Client: A tyrosine on a strand, near a helix rich in leucines, stands out at the binding site of this DUF2577 domain-containing protein.

The target sequence is: MAENKATTLEQLRALAERGKLDTLNRVDQLLESIIPLLEGAQHSGTTVTLPAENWSGRAQTVKDNILLADEKYWYIVCADADCFMAVSETGVKADNITVNGQVTFHCEVTPTENLTIYILRLEVEQNNE

My starting minibinder, 70 residues long, is: SEKERSARAIAQAIIDAFSGYPPLYEKYAKKVSDAFNAFLAEPEKTEKVFKKFLQSMVDILREFKAEALS

Co-folded model of the target and the binder:
């Protein structure tokens, strides 16, 4: 019992430190993506619909021409305000974009209503010299 | 509006990132939420208003980083 508690506390402390470092890396990525927008870069975004009838094997692929499999782009995916709860309850998440012009979503529970998802494309390539 | 959707997506991404460091999560998630609500309360979502929101996000991210490292 005491030996297990000490090992568990050590493991939790190590995980907390790793979580801190991962969070700081994510914060740096967000800074690198947001600062160009502040400096006048145009935002690029699209809204896609996930029809309830289109789920197959807990997956659905949608097409949009702004979705590019290019390392210079970073994507933020956010449920529309009207379907936030439905997206959260079904566990709908986007895969990484690996094919130009499309993205695949997966769900944990098949949604019973149409979902609207906003996808924000950010460019991480610097234009200043 | 496009600015509103962009602002919401950015705020959510930042709050999600902060959840990876629980000791500072509540403090900084509230700061992000308050700044987003101030943006939403603006009667017109002009470029100036949007840039003010973006500057707040940059400031909050920098403050989080400084406190996490201290």
């Amino acid at each position: 019992m005491a030996e297990n508690k000490a090992t568990t506390l050590e493991q939790l402390r190590a995980l907390a430190e790793r979580g801190k470092l991962d969070t700081l890396n994510r914060v740096d990525q967000l800074l690198e993506s947001i600062i160009p927008l502040l400096e006048g870069a145009q935002h690029s975004g699209t809204t896609v619909t996930l029809p309830a009838e289109n789920w197959s094997g807990r997956a659905q692929t949608v097409k949009d021409n702004i979705l590019l499999a290019d390392e210079k782009y970073w994507y933020i995916v956010c449920a529309d305000a009207d379907c936030f709860m439905a997206v959260s309850e079904t566990g709908v998440k986007a895969d990484n974009i690996t094919v130009n012009g499309q993205v695949t979503f997966h769900c944990e529970v098949t949604p019973t209503e149409n979902l609207t998802i906003y996808i924000l494309r950010l460019e991480v390539e610097q234009n200043n010299e | 509006s496009e600015k509103e959707r962009s602002a919401r997506a950015i705020a959510q991404a930042i709050i999600d990132a902060f959840s990876g460091y629980p000791p500072l999560y509540e403090k900084y998630a509230k700061k992000v939420s308050d700044a987003f609500n101030a943006f939403l309360a603006e009667p017109e979502k002009t470029e100036k208003v949007f840039k003010k929101f973006l500057q707040s996000m940059v400031d909050i991210l920098r403050e989080f980083k400084a406190e996490a490292l201290s």

How do they meet?

Consultant: Binder helix 1 lies against that tyrosine, target Y118, while binder helix 3 follows the target helix bearing V27, L31, I34 and L38. All structures and effects on binding here are computed predictions, not measurements.

Client: What does the binder mutation K3R do?

Consultant: K3, in helix 1, has no lasting contact with the target. The mutant ranks about the same, so the starting design remains the incumbent. Arginine keeps the charge and finds no steady partner either.

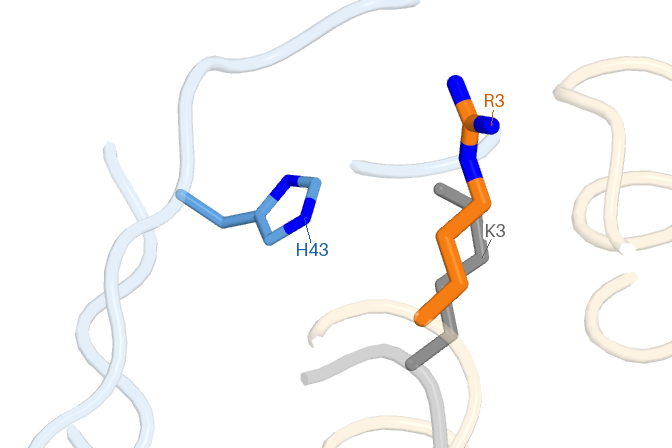
K3R near target H43, with the old side chain gray, the new one orange and target residues blue. Each close-up shows one of several predicted models, with close polar atoms joined by dashes; the text goes by what most predictions agree on, which may be fewer bonds.

Client: And A13F+L69F?

Consultant: A13 in helix 1 grazes target L30 and I76, and L69 in helix 3 rests on target L24. Predicted binding is essentially unchanged. F13 reaches target L30, W74 and I76, and F69 stays on L24, so extra hydrophobic contact need not bring a gain.

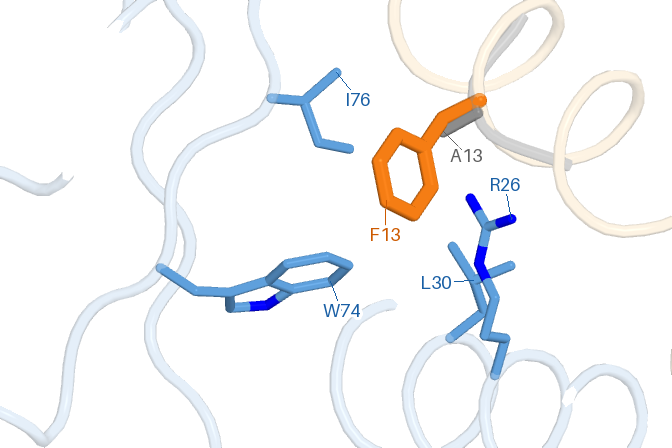
A13F with target R26, L30, W74 and I76.

Client: What about R5V?

Consultant: R5, in helix 1, hydrogen-bonds to target T47 and leans on Y118. This mutant ranks level with the incumbent. Valine settles against target G45 and T46 instead, suggesting that the arginine's hydrogen bond is dispensable.

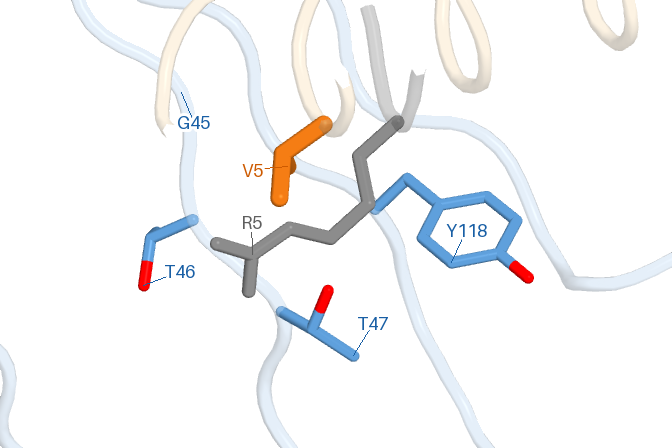
R5V with target G45, T46, T47 and Y118.

Client: How does R5K+Q55N fare?

Consultant: R5 has those same partners, and Q55 in helix 3 touches target L38. The pair ranks better and becomes the incumbent. K5 keeps Y118 but not T47, N55 keeps L38, and binder R8 now meets target A81 and hydrogen-bonds to the A79 backbone. That may be the benefit, though neither mutation can be credited alone.

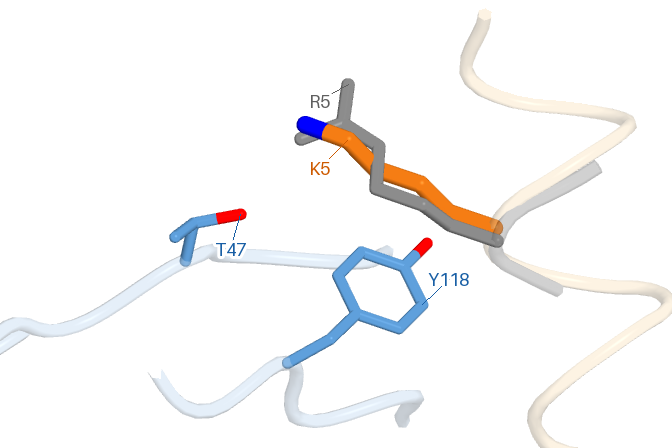
R5K with target T47 and Y118.

Client: What happens with K51S+N55Y?

Consultant: Both old residues sit in helix 3 against target L38. The mutant is expected to be a weaker binder. Y55 maintains the contact, but S51 hardly reaches it. Losing the lysine's long carbon chain may uncover the leucine, although the tyrosine could also be responsible.

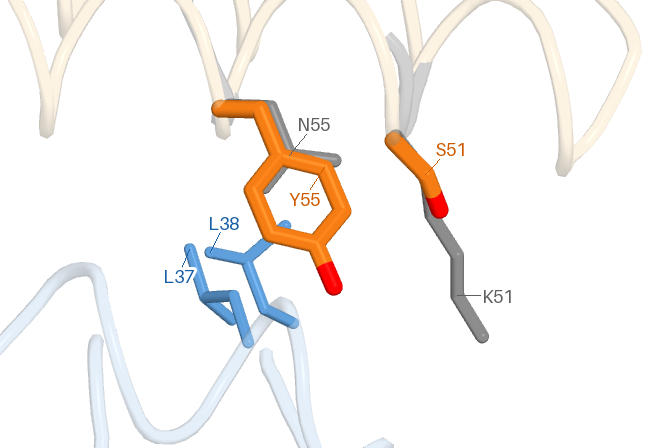
K51S+N55Y with target L37 and L38.

Client: And G20S+L54W?

Consultant: G20, ending helix 1, makes a backbone hydrogen bond to target T23, while L54 in helix 3 nestles among target I34, L37 and L38. Together the mutations rank worse. S20 loses that bond and only brushes the target, and W54 keeps the leucine's partners. Either site may lack room for a larger residue.

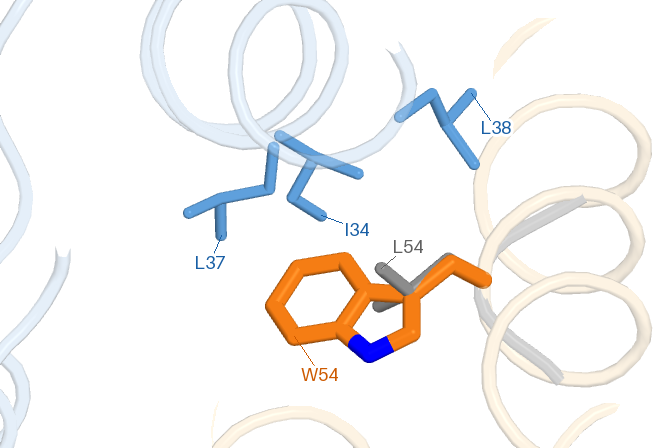
L54W with target I34, L37 and L38.

Client: What of A13F+V58I?

Consultant: In the incumbent, A13 touches target I76, and V58 in helix 3 meets target L31, I34 and I35. The combination is predicted to weaken binding. F13 adds target L30 and I58 adds L38. Since A13F was tolerated in another pairing, crowding at position 58 is plausible but unproven.

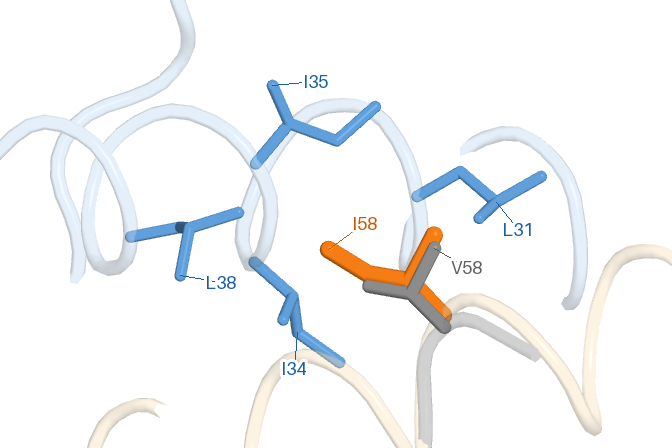
V58I with target L31, I34, I35 and L38.

Client: How about methionines, K51M+V58M?

Consultant: K51 lies on target L38, and V58 on L31, I34 and I35. This mutant ranks worse. M51 adds target L37 and M58 adds L38, but binder N55 and R62 lose their hold on that helix. The new side chains may disturb their neighbours' fit.

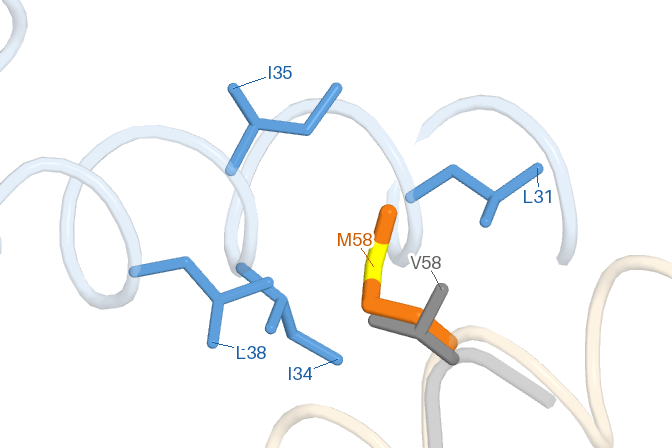
V58M with target L31, I34, I35 and L38.

Client: What does I10L do?

Consultant: I10, in helix 1, sits against target I34 and L120. The mutant is expected to be a stronger binder and takes over as incumbent. L10 retains only I34, while binder E2, K5 and S6 let go of target Y118. K5 now meets target G45, and S6 rests against and hydrogen-bonds to target H43. Moving the side chain's branch point apparently lets this end of the helix seat differently.

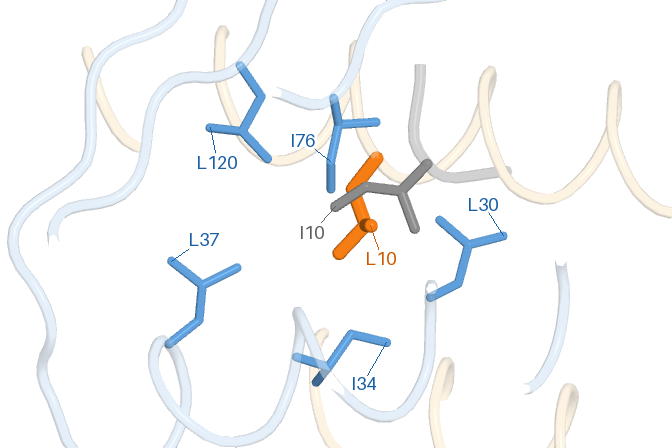
I10L with target L30, I34, L37, I76 and L120.

Client: And A17V?

Consultant: A17, further along helix 1, touches target R26. Valine ranks far worse. It reaches target L30 as well, but binder K5 and S6 no longer lie against G45 and H43. A branched residue in this close space probably pushes the helix out of position.

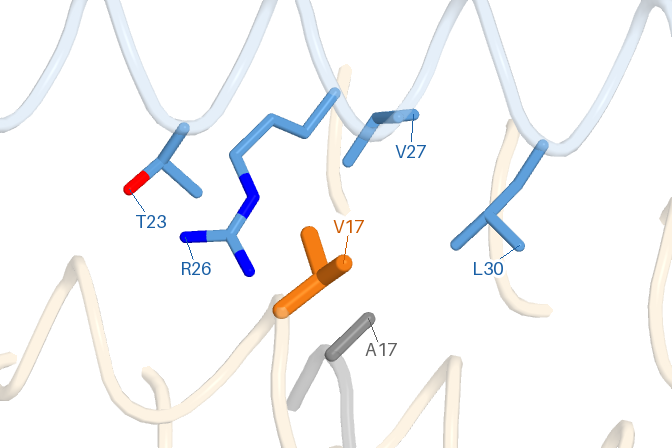
A17V with target T23, R26, V27 and L30.

Client: What is predicted for L61Y?

Consultant: L61, in helix 3, fits among target V27, L30 and L31. Tyrosine is predicted to weaken binding greatly. The mutant cannot be placed reliably, so its contacts are unknown. A large ring with a polar hydroxyl presumably suits this hydrophobic patch poorly.

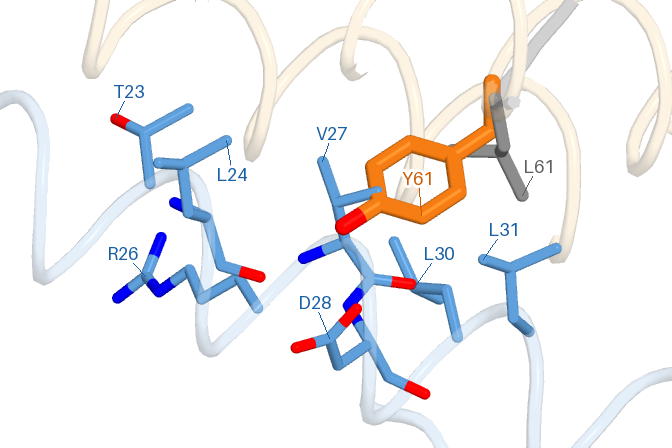
L61Y laid onto the incumbent's pose, with target T23, L24, R26, V27, D28, L30 and L31.

Client: How does S6N compare?

Consultant: S6 holds target H43 through close contact and a hydrogen bond. The mutant ranks far worse. Asparagine touches target L120 instead, and binder K5 leaves G45. Being polar is evidently not enough to replace the serine.

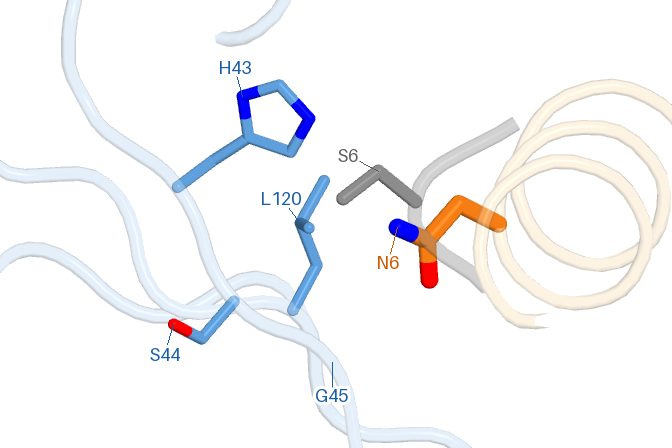
S6N with target H43, S44, G45 and L120.

Client: And a hydrophobic residue there, S6I?

Consultant: This removes the hydroxyl that serine offers target H43. A much weaker binder is expected. Isoleucine touches target H43 and L120 without the hydrogen bond, and binder R8 and Q12 come off Y118. Both bulk and the missing bond may contribute.

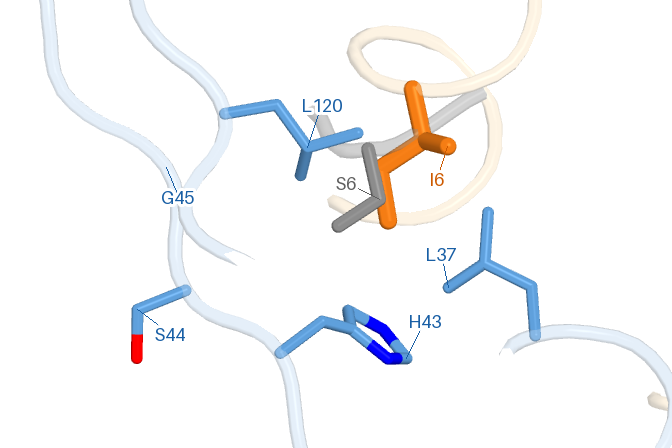
S6I with target L37, H43, S44, G45 and L120.

Client: What about S6Q+R62K?

Consultant: S6 is bonded to target H43, and R62 in helix 3 lies along target L31. The pair ranks far worse. Yet K62 keeps L31, and Q6 keeps the H43 bond while adding target L120 and a backbone hydrogen bond with Y118. Binder K5, R8 and Q12 lose contacts, hinting that glutamine is too large, though R62K may share the blame.

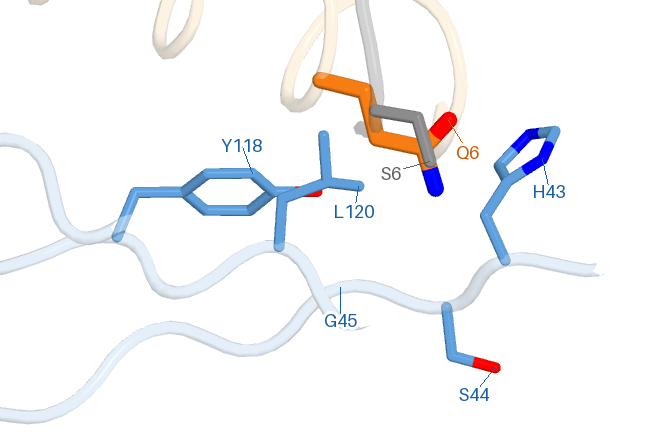
S6Q with target H43, S44, G45, Y118 and L120.

Client: And S6T?

Consultant: It adds just a methyl group to the serine facing target H43. The mutation is predicted to weaken binding, though less severely than the other replacements here. Threonine preserves the hydrogen bond and reaches target L120, but binder K5 again leaves G45. Small size seems to matter alongside the hydroxyl.

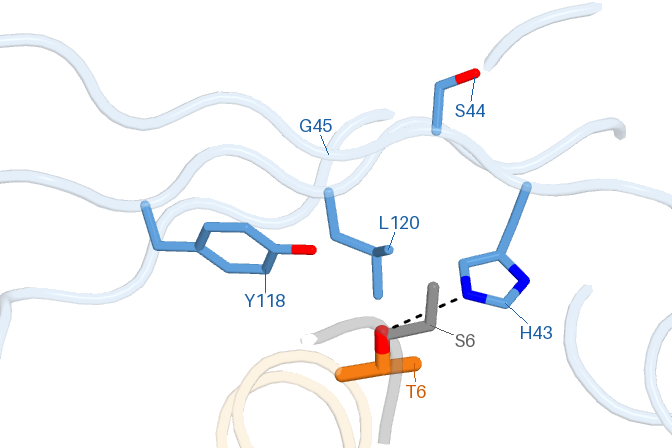
S6T with target H43, S44, G45, Y118 and L120.

Client: What happens with F50L?

Consultant: F50, in helix 3, also rests on target H43. The mutant ranks far worse. Leucine makes no lasting target contact, the binder shifts, and its S6 loses H43. The aromatic ring probably supports the histidine where the serine can reach it.

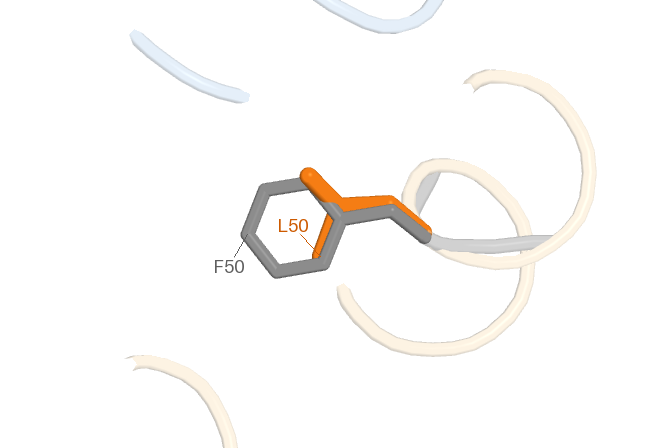
F50L, with the old binder laid onto the new pose and no target residue near enough to draw.

Client: How about S6R+L61V?

Consultant: S6 engages target H43, and L61 covers target V27, L30 and L31. This is expected to be a far weaker binder. The pose moves, R6 merely skims target L37, and V61 misses L30. One site may be overfilled and the other underfilled, but their effects cannot be separated.

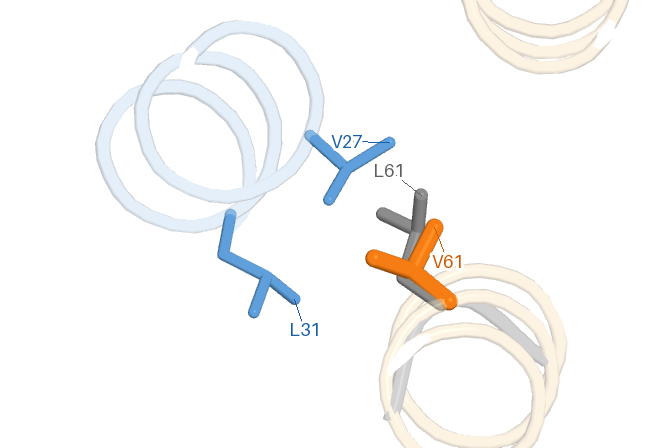
L61V with target V27 and L31, the old binder laid onto the new pose.

Client: And F50R?

Consultant: It replaces the ring against target H43 with a flexible, charged chain. The mutation is predicted to weaken binding sharply. Arginine only grazes target L37, and binder S6 loses its bond to H43. As with leucine, the likely cost is the missing ring.

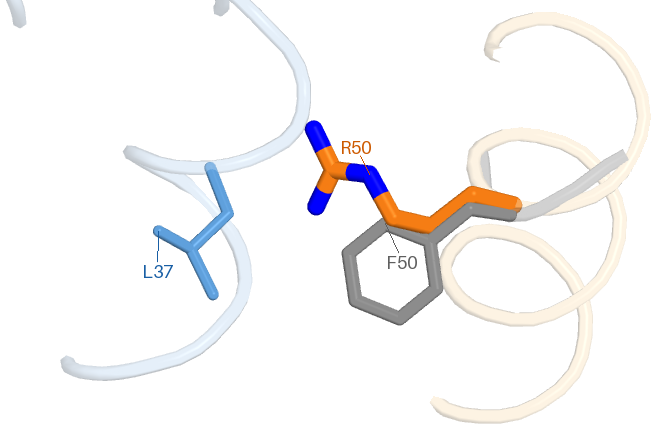
F50R with target L37, the old binder laid onto the new pose.

Client: What does Q12N do?

Consultant: Q12, in helix 1, touches target C78, D80, A81 and Y118. The mutant ranks better and becomes the incumbent. N12 keeps Y118 and hydrogen-bonds to the A81 backbone. Binder I15 gains target F84, and binder D16 trades its bond to the A79 backbone for a salt bridge with target R26. The shorter amide may let the helix settle more favorably.

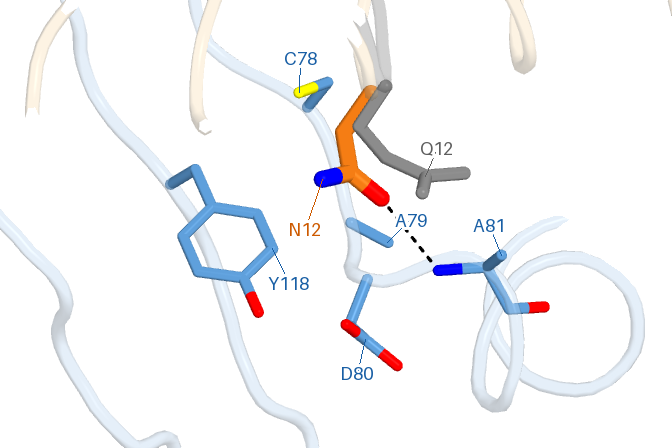
Q12N with target C78, A79, D80, A81 and Y118.

Client: Which design is best overall?

Consultant: The one carrying R5K+I10L+Q12N+Q55N, which ranks far better than the start and has a confidently predicted interface.

Its sequence is: SEKEKSARALANAIIDAFSGYPPLYEKYAKKVSDAFNAFLAEPEKTEKVFKKFLNSMVDILREFKAEALS

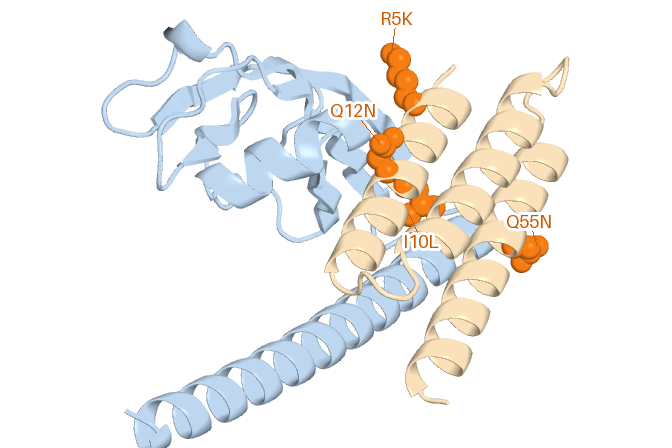
The final complex, with the target pale blue, the binder pale orange and side chains that differ from the start as orange spheres.

Client: So what does this target want from a binder?

Consultant: The predictions favor moderately sized aliphatic side chains along the target helix from V27 to L38, with leucine at binder positions 10, 54 and 61 and valine at 58. At target H43 they favor a small hydrogen-bonding serine at binder position 6 together with phenylalanine at 50. Asparagine at 12 suits the backbone of target A81, and alanine at 17 fits beside target R26. Salt bridges from binder D16 and K65 to target R26 and D28 flank the hydrophobic core, though no mutant tests them directly.

The predictions argue against enlarging binder positions 6 or 17, putting tyrosine at 61 or removing the ring at 50. More tentatively, because those mutations come in pairs, they also disfavor extra bulk at 20, 54 and 58 and the loss of K51. Larger residues often touch more of this target without ranking better, and the predicted gains come from modest changes of shape that preserve a side chain's chemistry.